Biochemist: The target is Receptor like protein 30 from rosids, possibly just one domain of it: MVTNASSAMQHPLCHASESSALLQFKQSFLIDEDASDDPSAYPKVSTWKSHGEGEESDCCSWDGVECDKETGHVIGLHLASSCLYGSINSSNTLFSLVHLSTLDLSDNDFNYSEVPHKVGQLSRLRSLNLSGSKFSGQIPSELLALSKLVFLDLSRNPMLELQSLA

The starting minibinder is: MEVEEELEELRKKLDEGEYVKTEEEYEEFKKEVREYLEENGFDYEIYDREDRLIVIHWSKDGSDLRIFIFPKKKLN

Predicted starting complex, target first:
Amino acid sequence: MVTNASSAMQHPLCHASESSALLQFKQSFLIDEDASDDPSAYPKVSTWKSHGEGEESDCCSWDGVECDKETGHVIGLHLASSCLYGSINSSNTLFSLVHLSTLDLSDNDFNYSEVPHKVGQLSRLRSLNLSGSKFSGQIPSELLALSKLVFLDLSRNPMLELQSLA
Amino acid sequence: MEVEEELEELRKKLDEGEYVKTEEEYEEFKKEVREYLEENGFDYEIYDREDRLIVIHWSKDGSDLRIFIFPKKKLN
Repeated sequence: MVTNASSAMQHPLCHASESSALLQFKQSFLIDEDASDDPSAYPKVSTWKSHGEGEESDCCSWDGVECDKETGHVIGLHLASSCLYGSINSSNTLFSLVHLSTLDLSDNDFNYSEVPHKVGQLSRLRSLNLSGSKFSGQIPSELLALSKLVFLDLSRNPMLELQSLA
Repeated sequence: MEVEEELEELRKKLDEGEYVKTEEEYEEFKKEVREYLEENGFDYEIYDREDRLIVIHWSKDGSDLRIFIFPKKKLN
């Protein structure tokens, strides 16, 4: 007896522009187990892939990627302790994911990058965790201008210049 | 960790649609935040902006740095 409930709806598939942005983001970094200190760290992005015709090409199924169940837009990127190594700047395609509400890049190694000013394009961002990720320099004024932001963690980035928040 | 949990609970009250409606309630909220941070030994700065309250706090050894932002609705 088949009990398929008609109310069991599939979420929309990932938007092509957002899966492309995520794959380009992945290409910005090397996988380096020493980039993360958490003993449970693993390279979440290593399984992201653009080829294939199944659910595995749908970015809403990718490890660390959260999509809105009604629209399919990427609203969360949960990449804490993901073994990411490399510099990040405002040209990174991450900043085209304008529907992000949650961004967690904690416990990675961004090679003493400054926090990119294009973070200000993520106007729906509510939660940002950049802790323990080797950020440096001034905190961009665009960050505190994000009107929906309610949580920001900059812990354990000793090269950040905190006076820029004053 | 216990500090973050209490500030998170205050933030959850705002997320559930509980809004500070009067100047007196707002001043009491600011006092609760100050008292909590002082009782737990944090260094802190509070910036009272037109549309939001920004609470920056860090641990006494300087390793933790967190920022909580509380929107102001119908306060001005």

Structural biologist: However believable they seem, all the structures and binding effects here are computed, not measured.

Biochemist: What does the binder mutation p.Trp58Tyr do?

Structural biologist: Trp58, in strand 2, has no lasting target contact. The mutant comes out ahead in the prediction and becomes the incumbent. Tyr58 makes no lasting contact either, so the interface offers no direct explanation.

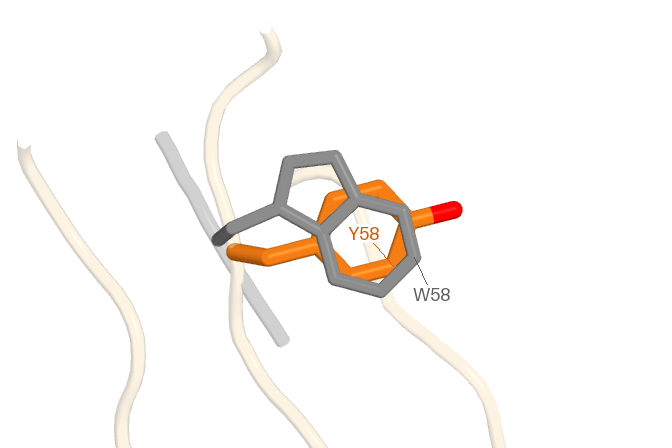
The p.Trp58Tyr site, with no target residue near enough to draw; close-ups show old side chains gray, new ones orange and target residues blue. Throughout, dashed lines are the polar contacts of just the one model drawn; the text goes by what most predictions agree on, which may be fewer bonds.

Biochemist: And p.Arg49Lys, in strand 1?

Structural biologist: Arg49 has no steady hold on the target. The swap is predicted to be neutral, so the incumbent stays. Lys49 keeps the charge and only grazes target Ala166.

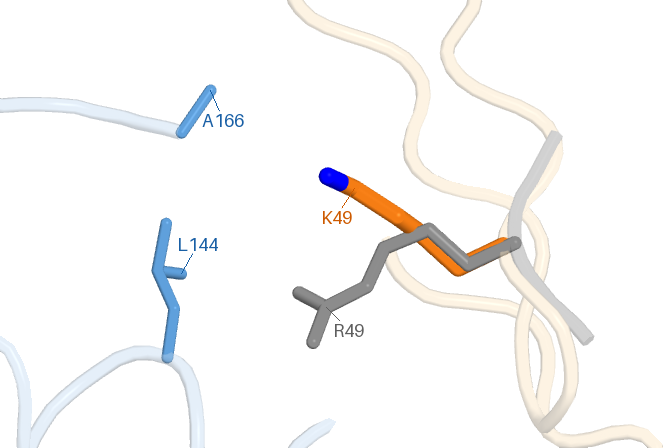
Mutation p.Arg49Lys with target Leu144 and Ala166.

Biochemist: How about p.Glu4Gln, p.Asp64Glu and p.Leu65Tyr together?

Structural biologist: Glu4, in helix 1, lies near the target's like-charged Asp153, and loop residue Asp64 brushes its Ser155. Leu65, in strand 3, pairs backbones with target Leu154 and Ser155 and packs against Leu154 and Leu162. The mutant falls far behind in the prediction and is dropped. It has no reliable pose. Tyrosine may fit poorly among those leucines, but no mutation is isolated.

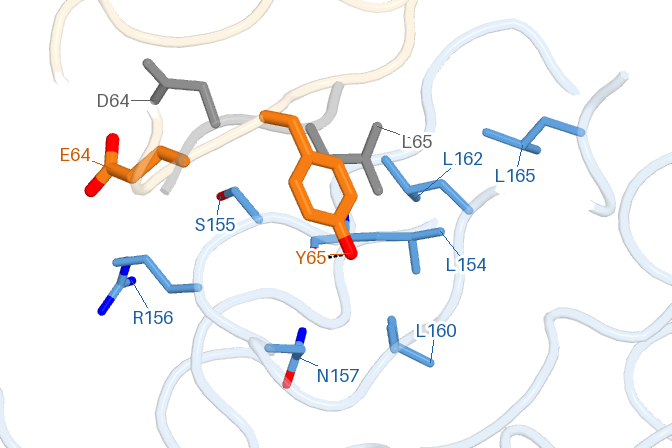
Mutations p.Leu65Tyr and p.Asp64Glu with target Leu154, Ser155, Arg156 and Leu162.

Biochemist: What of p.Glu6Lys, p.Ser59Arg and p.Asp64Glu?

Structural biologist: Glu6 in helix 1 and Ser59 in a loop lack steady target contacts, while Asp64 skims target Ser155. This is a better predicted binder, and all three mutations carry forward. Their contacts are essentially unchanged, leaving the gain unexplained. Still, Glu64 alone seems unlikely to have caused the previous loss.

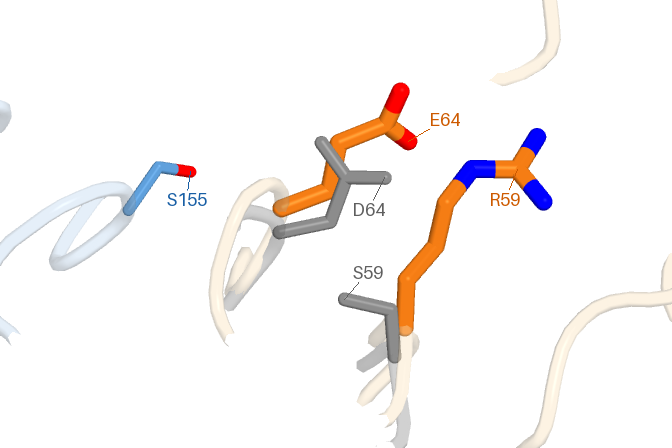
Mutations p.Asp64Glu and p.Ser59Arg with target Ser155.

Biochemist: Suppose we combine p.Tyr47Val, p.Arg49Lys and p.Ile69Asp.

Structural biologist: In strand 1, Tyr47 rests on target Ala166, and Arg49 now hydrogen-bonds to that alanine's backbone. Ile69, in strand 3, packs against target Leu149 and Val150, pairing backbones with the latter. The set is predicted to destabilize the complex greatly and is discarded. No convincing pose emerges. Burying aspartate against hydrophobic residues is a plausible cause, though the other mutations may contribute.

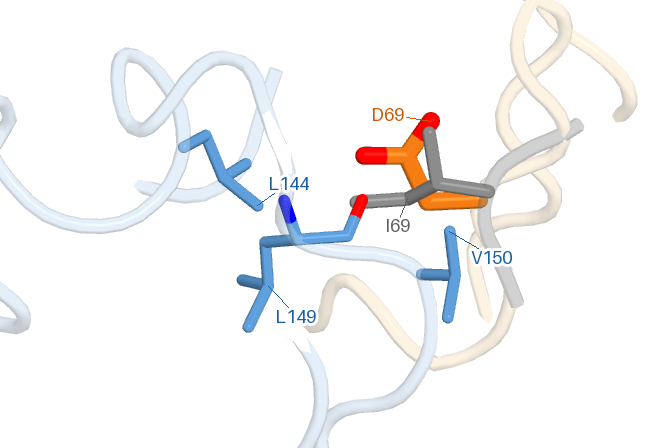
Mutation p.Ile69Asp, laid onto the earlier pose, with target Leu144, Leu149 and Val150.

Biochemist: What happens with p.Arg52Lys?

Structural biologist: From strand 2, Arg52 hydrogen-bonds to the backbone of target Leu144 and Leu146. The mutant is level by the score, and we keep arginine. Lys52 retains only the Leu144 bond, suggesting the other is dispensable.

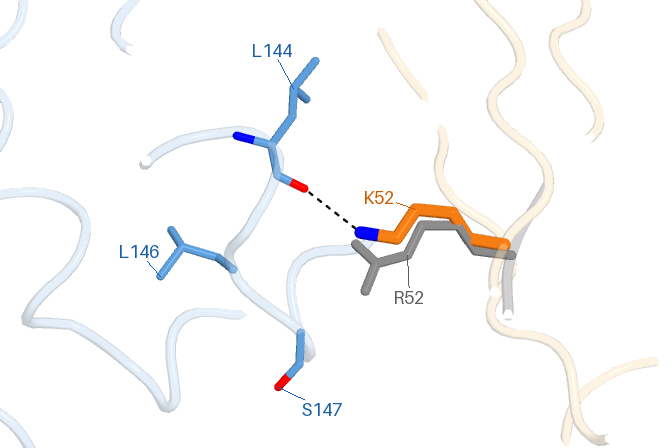
Mutation p.Arg52Lys with target Leu144, Leu146 and Ser147.

Biochemist: And p.Leu65Asp alone?

Structural biologist: Leu65 supplies backbone pairing and lies against target Leu154 and Leu162. The mutation is predicted to be severely deleterious and is rejected. No dependable pose remains. Aspartate probably sacrifices hydrophobic packing while putting a charge where water cannot easily reach it.

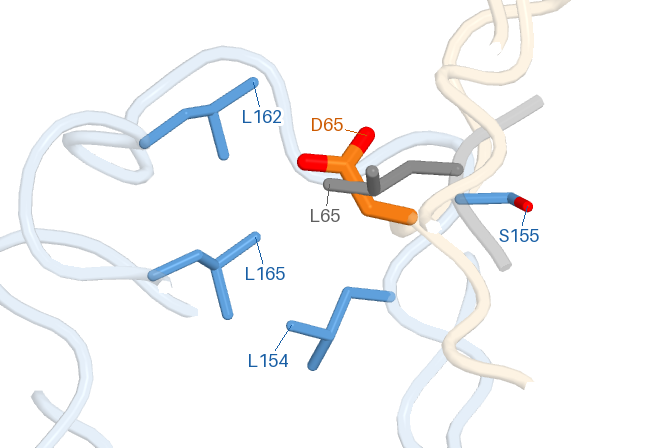
Mutation p.Leu65Asp, overlaid on the earlier pose, with target Leu154, Ser155, Leu162 and Leu165.

Biochemist: Take p.Glu64Trp, p.Phe68Tyr and p.Ile69His.

Structural biologist: Glu64 grazes target Ser155. In strand 3, Phe68 meets target Phe151, and Ile69 covers target Leu149 and Val150. The mutant is far inferior by the score, so the incumbent stands. Its placement is uncertain. Polar groups at 68 and 69 may spoil the packing, or losing Glu64 may matter.

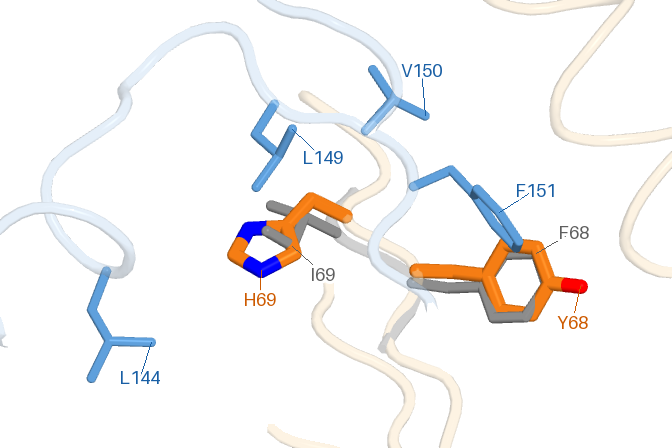
Mutations p.Ile69His and p.Phe68Tyr with target Leu149, Val150 and Phe151.

Biochemist: How does p.Gly62Tyr fare?

Structural biologist: Gly62, in a loop, forms a backbone hydrogen bond with target Arg156. The prediction shows a tie, so glycine stays. Tyr62 preserves that bond and reaches target Leu162, but an added contact need not improve predicted binding.

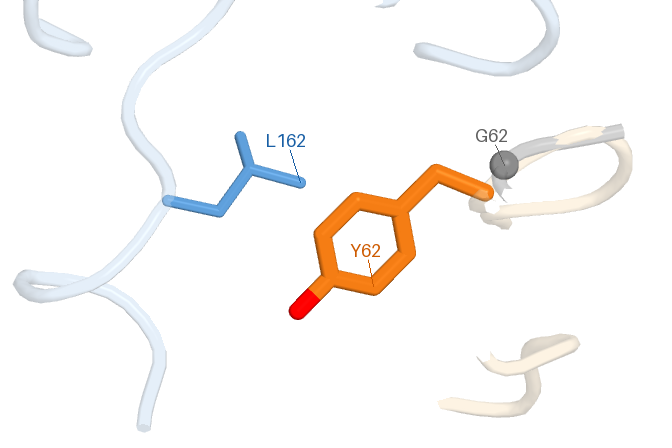
Mutation p.Gly62Tyr with target Leu162.

Biochemist: What about p.Glu64Lys, p.Leu65Glu and p.Ile67Val?

Structural biologist: Glu64 brushes target Ser155, and Leu65 sits against target Leu154 and Leu162. Ile67, in strand 3, both pairs with and packs against target Leu152. This much poorer predicted binder is set aside. It finds no trustworthy pose. Glu65 recalls the acidic substitution seen earlier, although charge reversal at 64 and a smaller residue at 67 could also hurt.

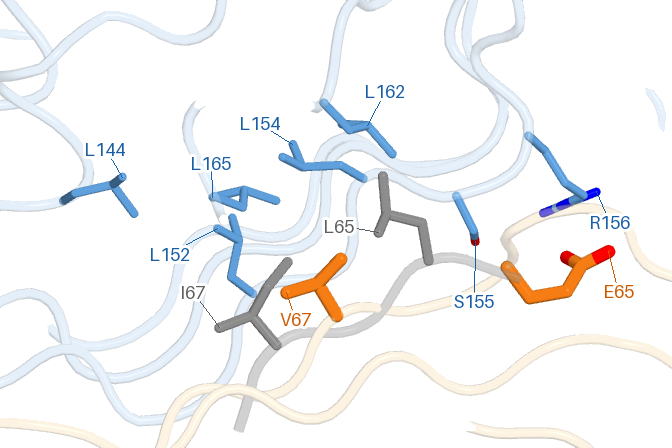
Mutations p.Leu65Glu and p.Ile67Val with target Leu152, Leu154 and Leu162.

Biochemist: And p.Arg11Trp, in helix 1?

Structural biologist: Arg11 leans on target Val150. The mutation is predicted to be neutral and isn't kept. Trp11 makes no steady contact, and binder Arg52 loses its bond to target Leu146. Shedding a positive charge near target Arg126 might offset those losses.

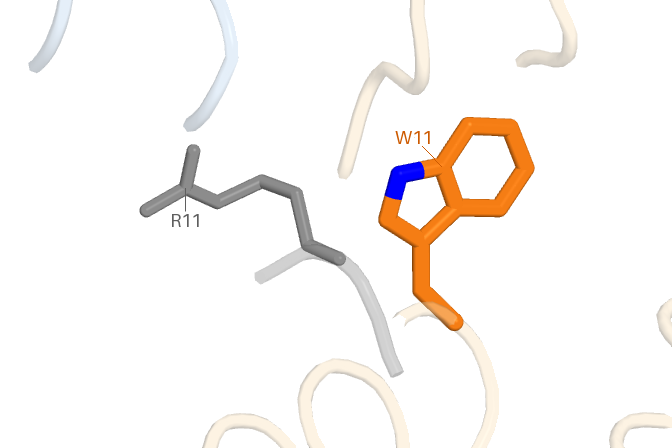
Mutation p.Arg11Trp, with the old binder laid onto the new pose and no target residue near enough to draw.

Biochemist: Consider p.Gly62Asn, p.Leu65Thr and p.Phe68Glu.

Structural biologist: Gly62 bonds to the backbone of target Arg156, Leu65 contacts target Leu154 and Leu162, and Phe68 touches target Phe151. Together the mutations are predicted to destabilize the complex sharply, and none is retained. The pose becomes unreliable, perhaps because two hydrophobic side chains turn polar at once.

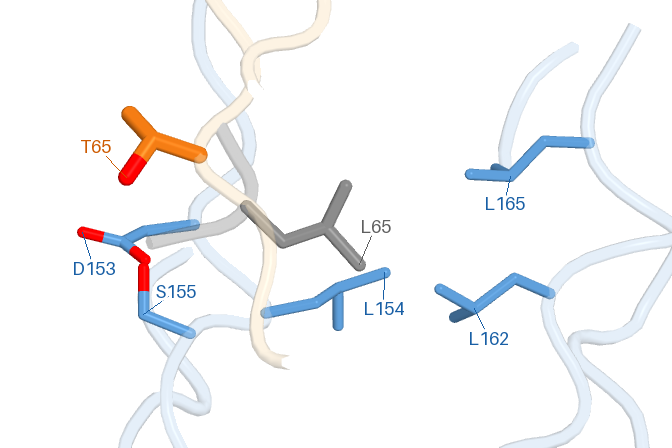
Mutation p.Leu65Thr, placed on the earlier pose, with target Leu154, Ser155 and Leu162.

Biochemist: What does p.Glu64Ser do by itself?

Structural biologist: Glu64 makes only glancing contact with target Ser155. The mutant comes out far behind in the prediction, so glutamate stays. Ser64 skims target Ser155 and Arg156, and binder Ile67 gains contact with target Leu165, which hardly explains the drop. A negative charge near Arg156 may help, since Asp64 forms a salt bridge with it in the starting design.

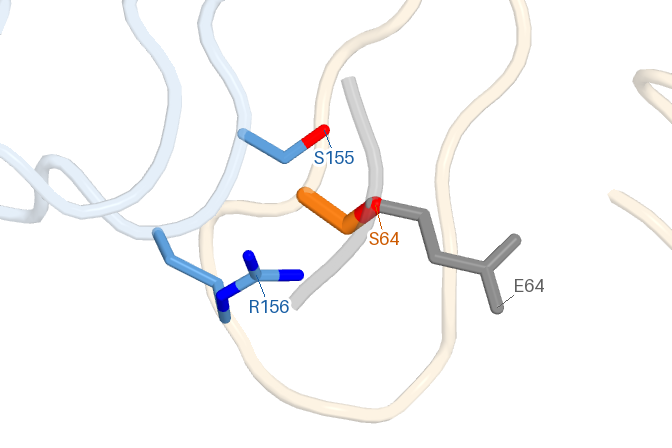
Mutation p.Glu64Ser with target Ser155 and Arg156.

Biochemist: And p.Leu65Arg with p.Ile69Lys?

Structural biologist: Leu65 packs against target Leu154 and Leu162, and Ile69 against target Leu149 and Val150. The pair is predicted to be strongly deleterious, leaving the incumbent in place. No credible pose is found. Positive charges seem unwelcome on these hydrophobic patches too, though either mutation could be responsible.

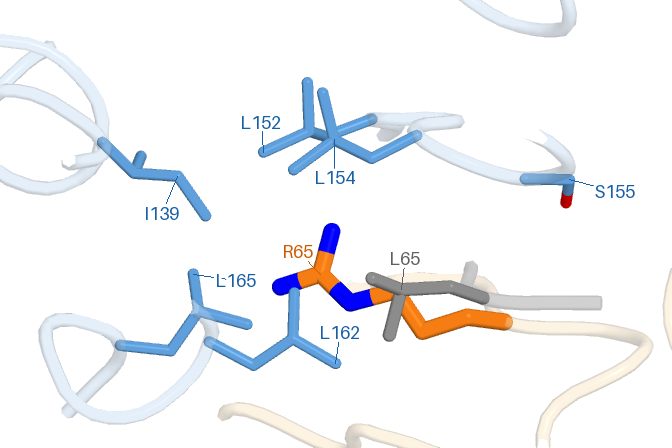
Mutation p.Leu65Arg, superposed on the earlier pose, with target Leu152, Leu154, Leu162 and Leu165.

Biochemist: How about p.Glu2Ser and p.His57Tyr?

Structural biologist: Neither Glu2, near the N-terminus, nor His57, in strand 2, touches the target steadily. The mutant is superior by the score and takes over as incumbent. Ser2 stays clear, while Tyr57 grazes target Phe151. Binder Glu4 now packs on Phe151 too, and Leu65 reaches target Leu165, though Tyr47 leaves target Ala166. Improved packing may be the reason, but neither mutation can claim it alone.

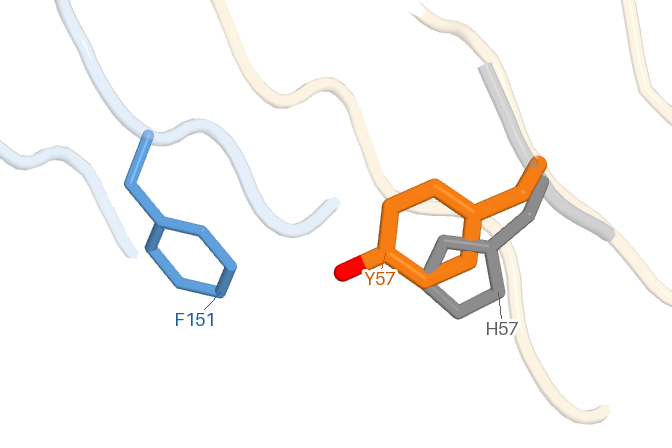
Mutation p.His57Tyr with target Phe151.

Biochemist: What about p.Leu65Met with p.Ile67Leu?

Structural biologist: Leu65 now contacts target Leu154, Leu162 and Leu165, and Ile67 lies on target Leu152. The mutant is an equally good predicted binder, and the incumbent remains. Backbone pairing survives, the Leu165 contact passes from position 65 to Leu67, and binder Tyr47 regains target Ala166. Flexible hydrophobic residues of similar size apparently serve here.

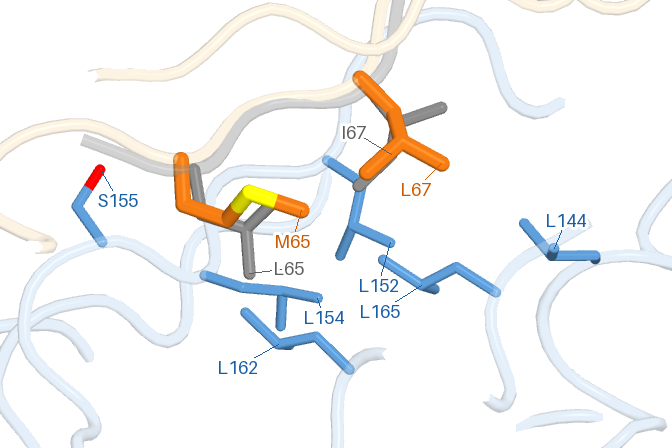
Mutations p.Leu65Met and p.Ile67Leu with target Leu152, Leu154, Leu162 and Leu165.

Biochemist: And p.Arg11Leu?

Structural biologist: Arg11 packs against target Val150 but sits near the like-charged target Arg126. The mutation is predicted to stabilize the complex and is kept. Leu11 holds Val150, and binder Glu8 gains a salt bridge with Arg126. Tyr47 returns to target Ala166, while Leu65 loses target Leu165. Leucine probably removes the repulsion while preserving packing that tryptophan gives up.

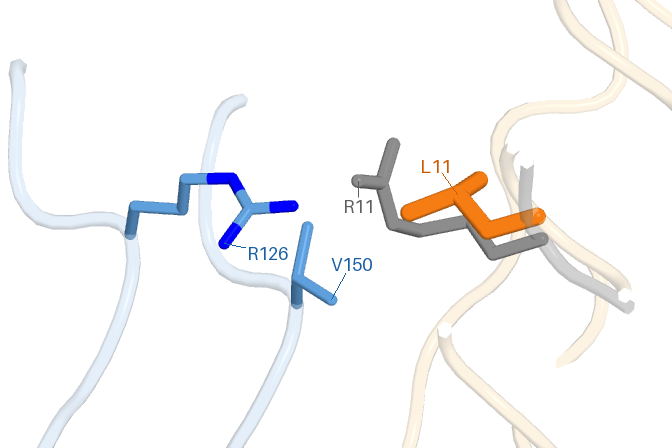
Mutation p.Arg11Leu with target Arg126 and Val150.

Biochemist: Which design is best overall?

Structural biologist: That mutant, which has a confidently modelled interface and is a far better predicted binder than the start. It carries p.Glu2Ser, p.Glu6Lys, p.Arg11Leu, p.His57Tyr, p.Trp58Tyr, p.Ser59Arg and p.Asp64Glu: MSVEEKLEELLKKLDEGEYVKTEEEYEEFKKEVREYLEENGFDYEIYDREDRLIVIYYRKDGSELRIFIFPKKKLN

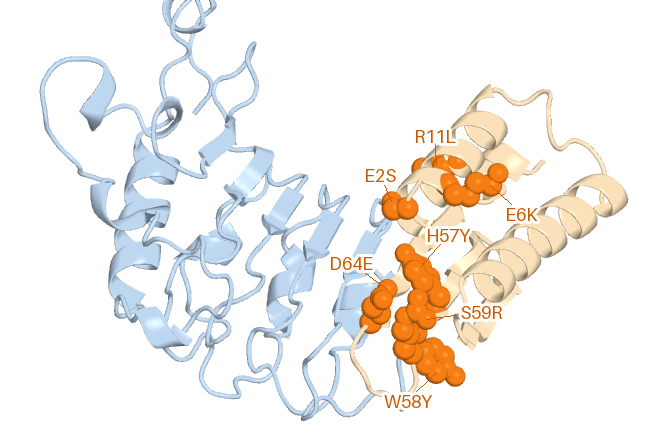
The whole final complex, with the target pale blue, the binder pale orange and side chains that differ from the start as orange spheres.

Biochemist: So what does this target want from a binder?

Structural biologist: The predictions favor a strand that pairs with the target backbone from Val150 to Ser155, with hydrophobic side chains at binder positions 65, 67 and 69. Leucine or methionine suits 65, isoleucine or leucine suits 67, and isoleucine serves at 69. Between them, Arg66 forms a salt bridge with target Asp153, and Phe68 adds packing, now on target Val150.

Around that strand, they favor leucine at 11, Glu8 facing target Arg126, an acidic residue at 64, and arginine or lysine at 52 to bond with the target backbone. They argue against serine at 64, positive charge beside Arg126 and, above all, charged or polar residues at 65. The same caution probably applies at 68 and 69, although those positions change only in combinations.